# Antibody mutations against a BFD-like [2Fe-2S]-binding protein

The target is a bacterial BFD-like [2Fe-2S]-binding domain-containing protein.

Target sequence: MSKKMICYCSSVTEETIVSAIRRGATTLKKIQDTTGACTVNRCKELNPSGRCCSGDILDLIERETGSRPSSPCCCE

Starting Fv, numbered sequentially along each chain (H: heavy, L: light; target residues carry no prefix): VH: QVQLQESGPGLVKPSETLSVTCTVSGGSVGSSGSKWGWIRQPPGKGLEWIGSIRSSGRTFYNPSLKSRVTISVDTSKNQFSLKLSSVTAADTAVYYCARAGGYYDDDGYQVRQNYFQHWGQGTLVTVSS VL: DIQMTQSPSTLSASVGDSVTITCRASQSIIDNLAWYQQKPGKAPKLLIYKADTLESGVPSRFSGSGSGTEFTLTISSLQPDDFATYYCQQYLLLPWTFGQGTKLEIK

Here is the predicted structure of the unmutated complex.
Amino acid sequence: MSKKMICYCSSVTEETIVSAIRRGATTLKKIQDTTGACTVNRCKELNPSGRCCSGDILDLIERETGSRPSSPCCCE
Amino acid sequence: QVQLQESGPGLVKPSETLSVTCTVSGGSVGSSGSKWGWIRQPPGKGLEWIGSIRSSGRTFYNPSLKSRVTISVDTSKNQFSLKLSSVTAADTAVYYCARAGGYYDDDGYQVRQNYFQHWGQGTLVTVSS
Amino acid sequence: DIQMTQSPSTLSASVGDSVTITCRASQSIIDNLAWYQQKPGKAPKLLIYKADTLESGVPSRFSGSGSGTEFTLTISSLQPDDFATYYCQQYLLLPWTFGQGTKLEIK
């Protein structure tokens, strides 16, 4: 698992998110609730891409489960 | 109602590429949010998921087969296809195509389909010299 | 990979009986479980998804239960049409995997 930072506003890594997904956190809300990812409303300011990290979280969910929930950006 | 039908060669020589096509009727292979899968069953044995493709073109492959598998969609023919390269006798199986189902999660968001709701009849492909 | 183990491998029963087939996952899959029926020479048919939700058109004598790692398919008042092989499938994590099957035979 990568230690790559996924959510800079909450300092949440890929490793943390993937571990949560593998334990059943398979929606954006469950990832927020269990990891703290995307719970600080400054992701656009702090992420290098200048965008919300919810898309990256949803990409990880799809990679692990084959399913991508429809979801709004969690940093708005 | 969506219907699926496999067509393929029946017999493939070892080391060659197995190719099976699924023709979809009663619906569009390109329908938004649709996911289409390939599952195989060796004679007298259980089921193995090979891979799936979304209407967007995103593919998901079983890691045990990943280096040998290609799944593609042809929206003009309303078909999706499986290619399995470098086959051996272990690849002898009935090959099924299927359409995945879906439902909404507890939060009301649509969950992508991961179980198989509609199946084709299957086509036997034998790998033999 | 998540391994799915069914029991029993073969089950003999009579028309009118009630039977239960068990599926066990090697780790929690929550409720991400489907059941399929397959008759010789035919494709699998979806019976149940989300552990306990009956697919449209499936008779109500079929029911599913369980969560986490242990799941059951119950068929009450067996009909002649129910003698078949049954498979469970997990769909929480890739790769999606099936149980080895349970063959339900007429006694």

All structures and binding effects here are computed rather than measured, and may be mistaken.

## Trial 1: H:p.Asp106Gln and L:p.Ile30Val

Predicted affinity is essentially unchanged, so the starting design remains the reference. In CDR-H3, H:Asp106 has no stable contact, and glutamine only grazes Lys30. In CDR-L1, L:Ile30 rests against Gly24, whereas valine, one carbon smaller, just brushes Arg23 and Gly24.

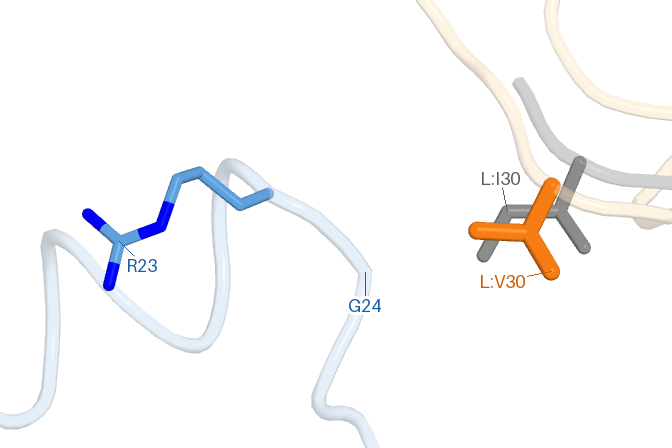
L:p.Ile30Val near Arg23 and Gly24, with the old side chain gray, the new one orange and target residues blue. These views use one predicted model apiece and draw its polar contacts as dashes; the discussion ignores those that don't recur across predictions.

## Trial 2: H:p.Arg54Ser, H:p.Ala100Gly and L:p.Ile30Val

The modelled interface improves, and this becomes the reference. Serine gives up the CDR-H2 salt bridge between H:Arg54 and Glu62, while H:100 makes no steady contact as either residue. L:Val30 skims Gly24, which L:Leu92 now leans against. Since the valine also appeared in the neutral first trial, the heavy-chain mutations are likelier contributors, though the contacts do not explain the gain.

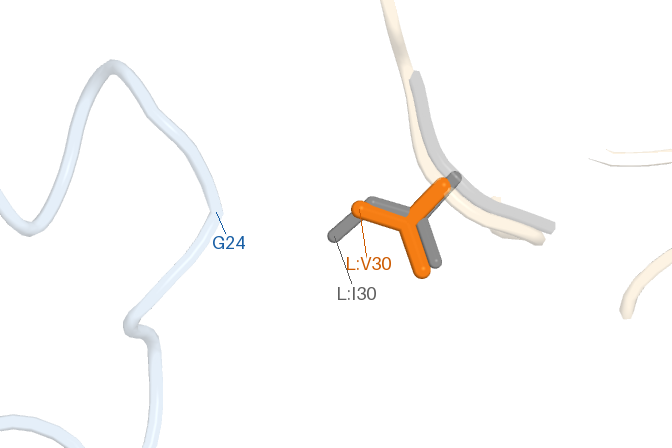
L:p.Ile30Val beside Gly24.

## Trial 3: H:p.Lys35Ile and H:p.Val111Ala

This pair is predicted to improve binding and is carried forward. In CDR-H1, lysine's hydrogen bond to the Gly66 backbone gives way to isoleucine packing against Ser67. In CDR-H3, alanine touches Pro69 more lightly than valine did. H:Ser54 and H:Ser56 now both hydrogen-bond to Glu62, although H:Tyr109 loses Ser71. Smaller side chains may let CDR-H2 settle against the target helix, but neither mutation is isolated.

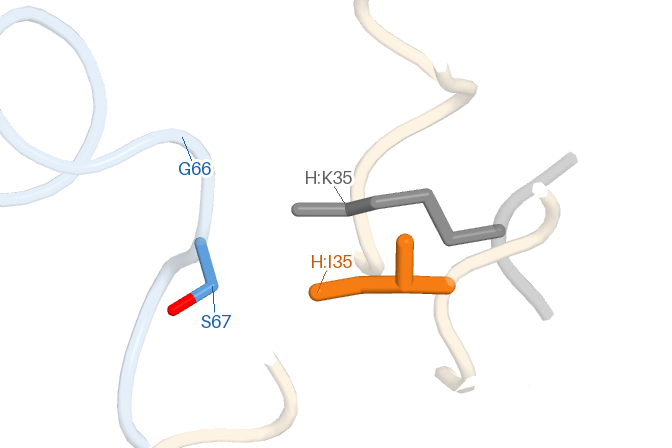
H:p.Lys35Ile with Gly66 and Ser67.

## Trial 4: H:p.Asp106Gln and H:p.Gln110Tyr

The variant ranks lower than the reference. H:Gln106 again grazes Lys30. H:Gln110 only skirts Pro69 and Ser70, whereas H:Tyr110 hydrogen-bonds to Ser70 through its backbone. Meanwhile, H:Arg112 leaves Thr26 and H:Ser54 loses its packing with Glu62, so the new bonds may come at the cost of fit elsewhere.

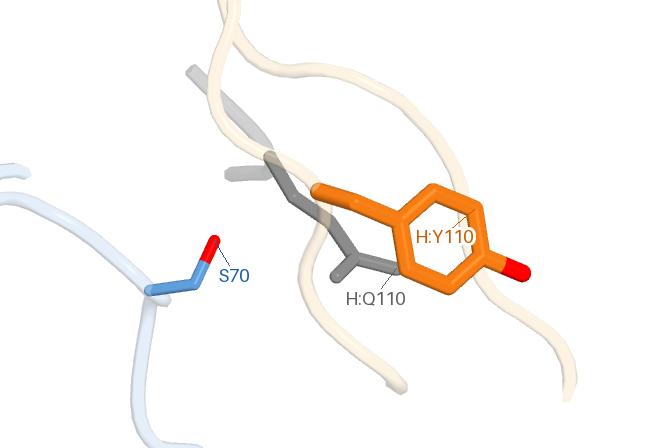
H:p.Gln110Tyr next to Ser70.

## Trial 5: H:p.Ser32Glu and H:p.Gln110Tyr

Predicted affinity decreases. Neither residue at H:32, in CDR-H1, engages the target steadily. H:Tyr110 repeats its bonds to Ser70, but the H:Ile35–Ser67 and H:Ser54–Glu62 packing contacts disappear. Two setbacks with different partners cast suspicion on the tyrosine.

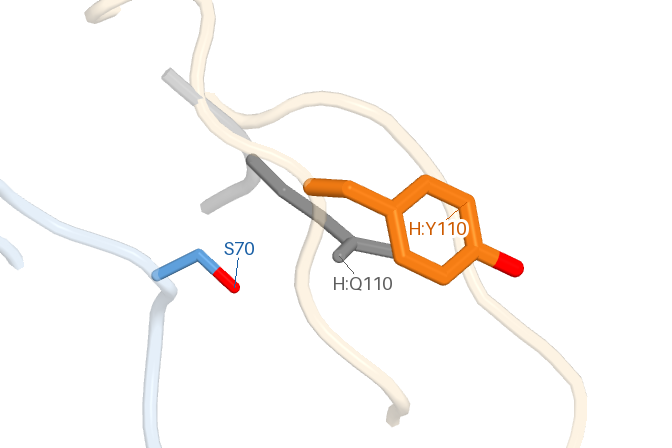
H:p.Gln110Tyr alongside Ser70.

## Trial 6: H:p.Ile35Thr and H:p.Gln110Ser

The design ranks about level with the reference, which stays. The smaller, polar threonine loses isoleucine's contact with Ser67, while H:Ser110 sits more firmly against Pro69 than glutamine did. Either both changes matter little or they offset each other.

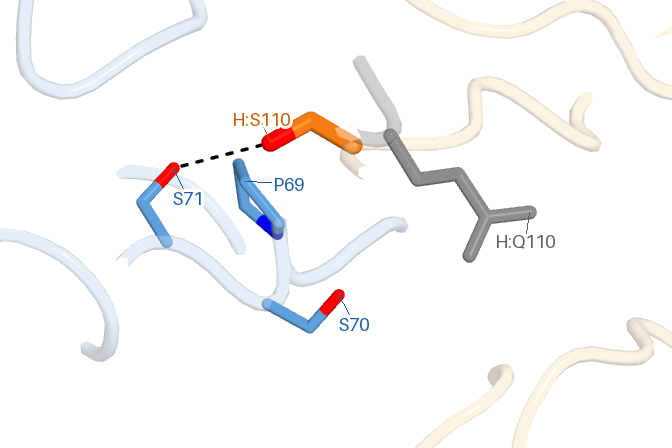
H:p.Gln110Ser with Pro69, Ser70 and Ser71.

## Trial 7: H:p.Asp107Leu and L:p.Leu93His

The predicted effect is strongly negative, and the antibody can no longer be placed reliably. In the reference, H:Asp107 of CDR-H3 lies against Lys29, and L:Leu93 of CDR-L3 against the helical residues Arg22 and Glu64. Losing an acid beside a lysine could hurt, as could putting a polar ring against the aliphatic stems of those two side chains.

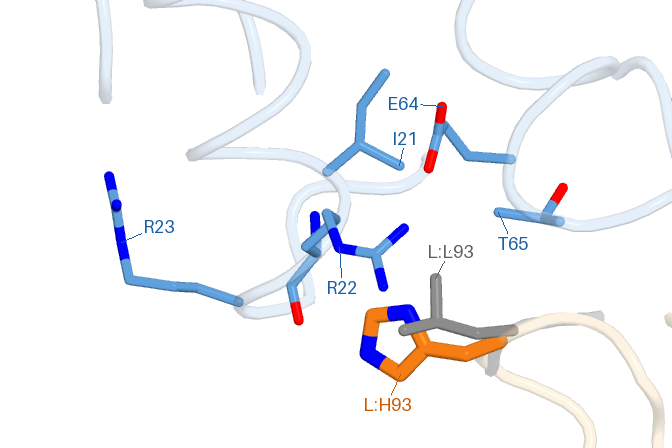
L:p.Leu93His laid onto the earlier pose, with Ile21, Arg22, Arg23, Glu64 and Thr65.

## Trial 8: H:p.Ser54Leu and H:p.Gln113Ala

The modelled interface deteriorates. H:Ser54 hydrogen-bonds to Glu62 and the Gly66 backbone; leucine has no hydroxyl and only brushes Glu62. H:Ser56 loses its bond too, and alanine removes the faint contact of H:Gln113 with Ser67. A new H:Asp106–Lys30 salt bridge does not compensate, which suggests that the serine network matters more.

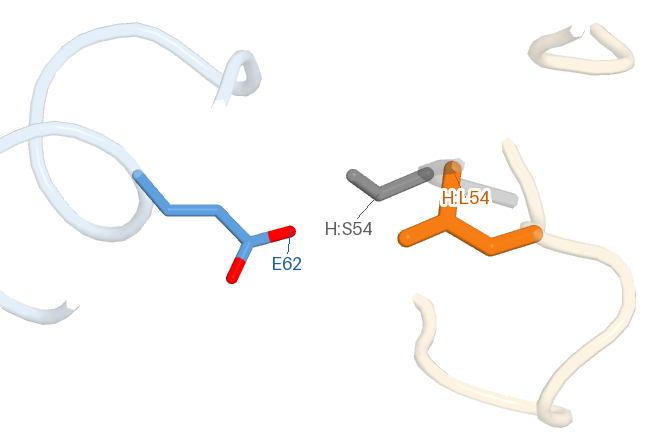
H:p.Ser54Leu beside Glu62, with the old binder laid onto the new pose.

## Trial 9: H:p.Ser32Glu and H:p.Ala111Val

Predicted affinity decreases sharply. H:32 still has no steady partner. Restoring valine increases contact with Pro69, but H:Ser54 and H:Ser56 both release Glu62. This mirrors trial 3 and hints that alanine permits those bonds, although the added glutamate may share responsibility.

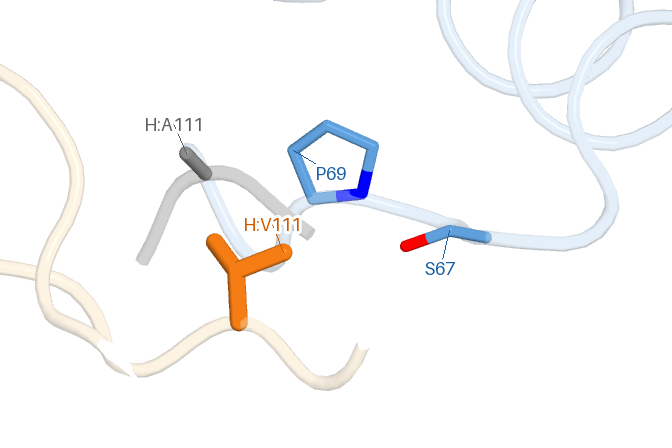
H:p.Ala111Val with Ser67 and Pro69, the old binder laid onto the new pose.

## Trial 10: H:p.Phe60Leu and L:p.Leu92Phe

These mutations are predicted to impair binding severely. In CDR-H2, H:Phe60 spans Glu62, Arg63 and Gly66, while leucine reaches only Gly66. In CDR-L3, phenylalanine turns the light contacts of L:Leu92 into firmer ones with Arg22, Gly24 and Thr26, but H:Ile35 loses Ser67. Extra bulk here apparently cannot replace the broad aromatic face at H:60, and may itself shift the antibody.

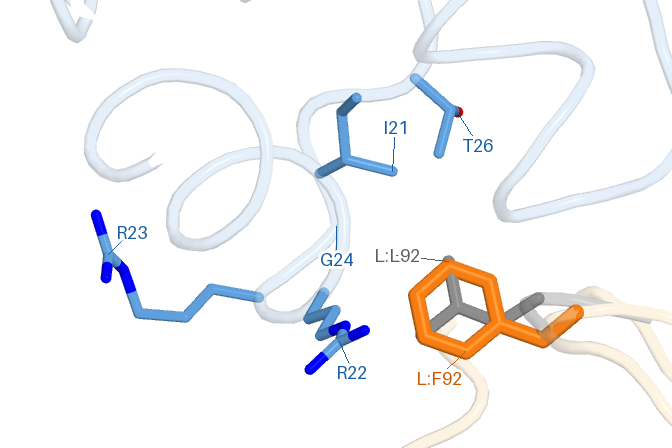
L:p.Leu92Phe among Ile21, Arg22, Arg23, Gly24 and Thr26.

## Trial 11: H:p.Arg112Lys and L:p.Leu94Phe

The variant ranks far lower, with no trustworthy binding geometry. In the reference, H:Arg112 of CDR-H3 hydrogen-bonds to Thr26. L:Leu94 of CDR-L3 makes a backbone-to-backbone bond with Glu64 and nestles against Thr65 and Gly66, where the helix ends. A phenyl ring might crowd that close approach, though lysine's shorter reach could also contribute.

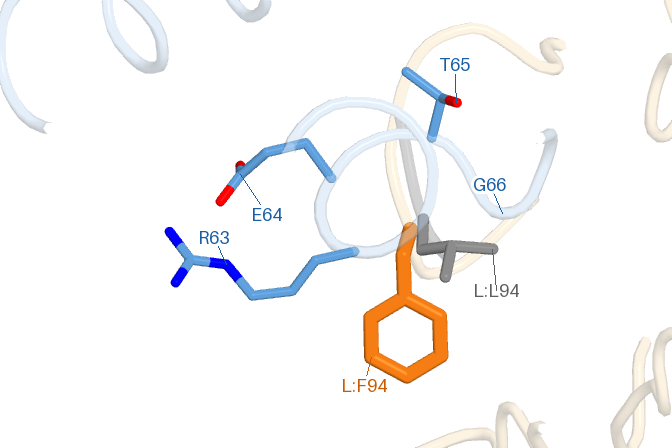
L:p.Leu94Phe with Arg63, Glu64, Thr65 and Gly66.

## Trial 12: H:p.Arg112Met and L:p.Leu94Phe

Predicted affinity decreases steeply, and the placement is again uncertain. Methionine cannot reproduce arginine's bond to Thr26. The shared L:Phe94 is a natural suspect, but both trials also remove the arginine, so the cause remains open.

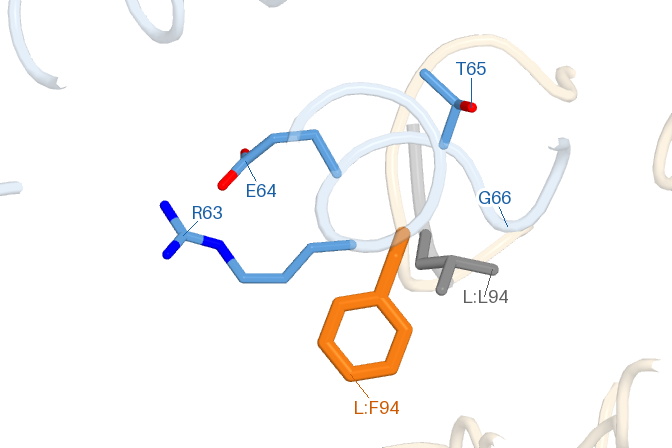
L:p.Leu94Phe against the stretch from Arg63 to Gly66.

## Trial 13: H:p.Asp106Gln and L:p.Trp96Ser

The predicted effect is positive, making this the new reference. H:106 has no stable contact before or after. In CDR-L3, L:Trp96 hydrogen-bonds to the Thr65 backbone and covers Gly66; serine does neither. H:Arg112 trades Thr26 for a backbone hydrogen bond to Ser67. The glutamine accompanied no gain in trials 1 and 4, so removing the bulky indole may be what helps, although the contacts alone do not show why.

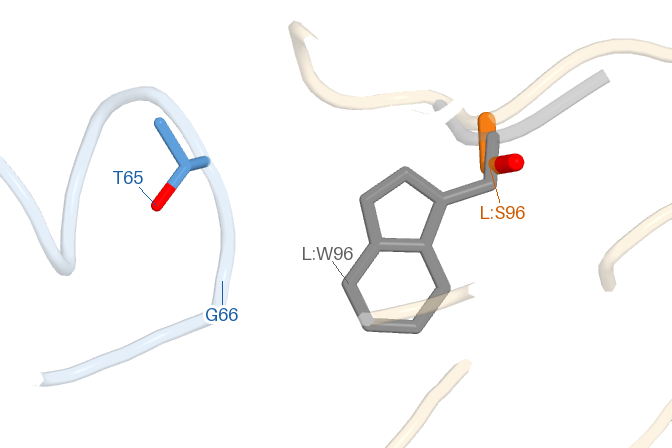
L:p.Trp96Ser near Thr65 and Gly66.

## Trial 14: L:p.Leu92Ser and L:p.Leu94Lys

The modelled interface deteriorates badly, leaving no dependable arrangement to inspect. L:Leu92 had rested against Gly24, and L:Leu94 against Thr65 and Gly66. Polar replacements plausibly suit these close packing sites poorly. Every variant altering L:Leu94 has fared this way, though always with a second mutation.

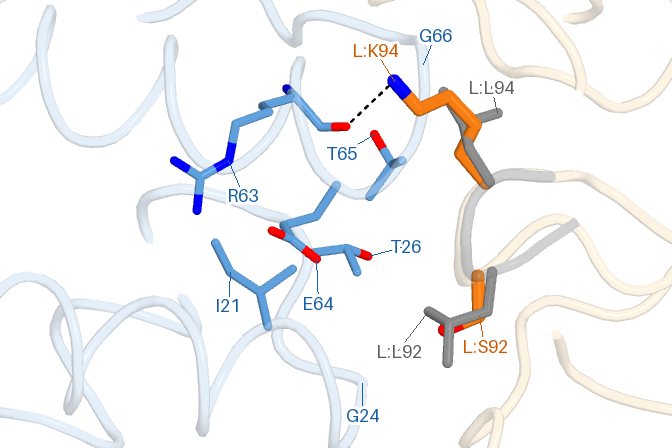
L:p.Leu92Ser and L:p.Leu94Lys with Ile21, Gly24, Thr26 and Arg63 through Gly66.

## Trial 15: H:p.Asp105Leu and H:p.Asp107Gly

The design ranks well below the reference. These CDR-H3 aspartates only graze Thr27 and Lys29, respectively; afterwards, leucine brushes Ser70 and glycine has no steady partner. H:Ser54 also loses its hold on Glu62 and Gly66. The acids may support the loop's shape or complement nearby lysines more than their sparse contacts suggest.

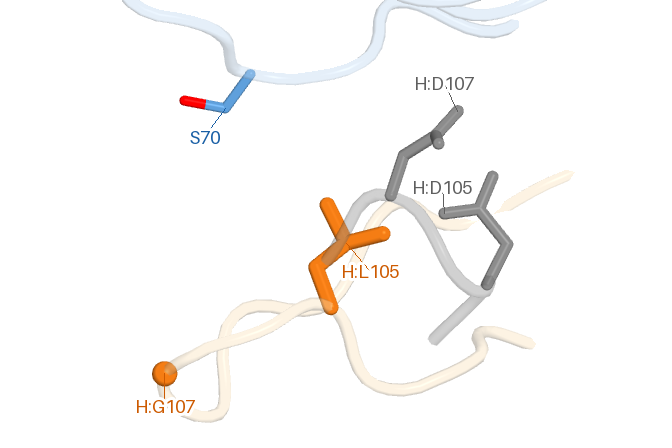
H:p.Asp105Leu and H:p.Asp107Gly with Ser70, the old binder laid onto the new pose.

## Trial 16: H:p.Ala111Trp and L:p.Leu92Met

This pair is predicted to impair binding and is dropped. Tryptophan keeps alanine's Pro69 contact and adds Thr27, while methionine meets Gly24 as leucine did. However, H:Phe60 loses Arg63, H:Asn114 loses its bond to the Thr65 backbone, and H:Ser54 no longer packs against Glu62. As with valine, bulk at H:111 may displace other contacts.

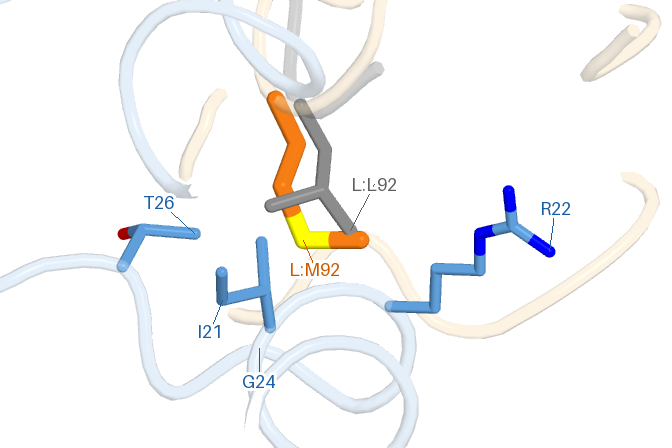
L:p.Leu92Met with Ile21, Arg22, Gly24 and Thr26.

## The resulting design

The best design comes from trial 13 and ranks far above the start, with moderate confidence in its predicted interface. It carries H:p.Lys35Ile, H:p.Arg54Ser, H:p.Ala100Gly, H:p.Asp106Gln, H:p.Val111Ala, L:p.Ile30Val and L:p.Trp96Ser.

Final sequence: VH: QVQLQESGPGLVKPSETLSVTCTVSGGSVGSSGSIWGWIRQPPGKGLEWIGSISSSGRTFYNPSLKSRVTISVDTSKNQFSLKLSSVTAADTAVYYCARGGGYYDQDGYQARQNYFQHWGQGTLVTVSS VL: DIQMTQSPSTLSASVGDSVTITCRASQSIVDNLAWYQQKPGKAPKLLIYKADTLESGVPSRFSGSGSGTEFTLTISSLQPDDFATYYCQQYLLLPSTFGQGTKLEIK

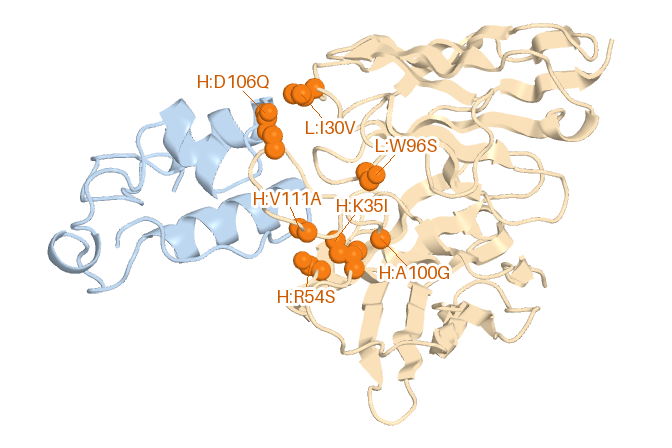
The whole final complex, with the target pale blue, the binder pale orange and side chains that differ from the start as orange spheres.

## What the target wants

The predictions favor a close fit around the helix end and loop from Glu62 to Pro72. Glu62 suits small hydroxyl donors at H:54 and H:56, beside an aromatic H:Phe60 that also covers Arg63 and Gly66. Leucines at L:92, L:93 and L:94 meet Gly24, Arg22 and Glu64 through Gly66. Along the loop, H:Ile35 meets Ser67, a small H:Ala111 meets Pro69, and H:Tyr109 lies against Ser71 and Pro72. The best model also has a small residue at L:96 and retains H:Asp105, H:Asp107 and H:Arg112.

With the caution that no mutation was tested alone, the predictions disfavor added bulk at H:110 or H:111, leucine at H:54 or H:60, replacement of those CDR-L3 leucines, and new peripheral contacts gained at the expense of the bonds to Glu62.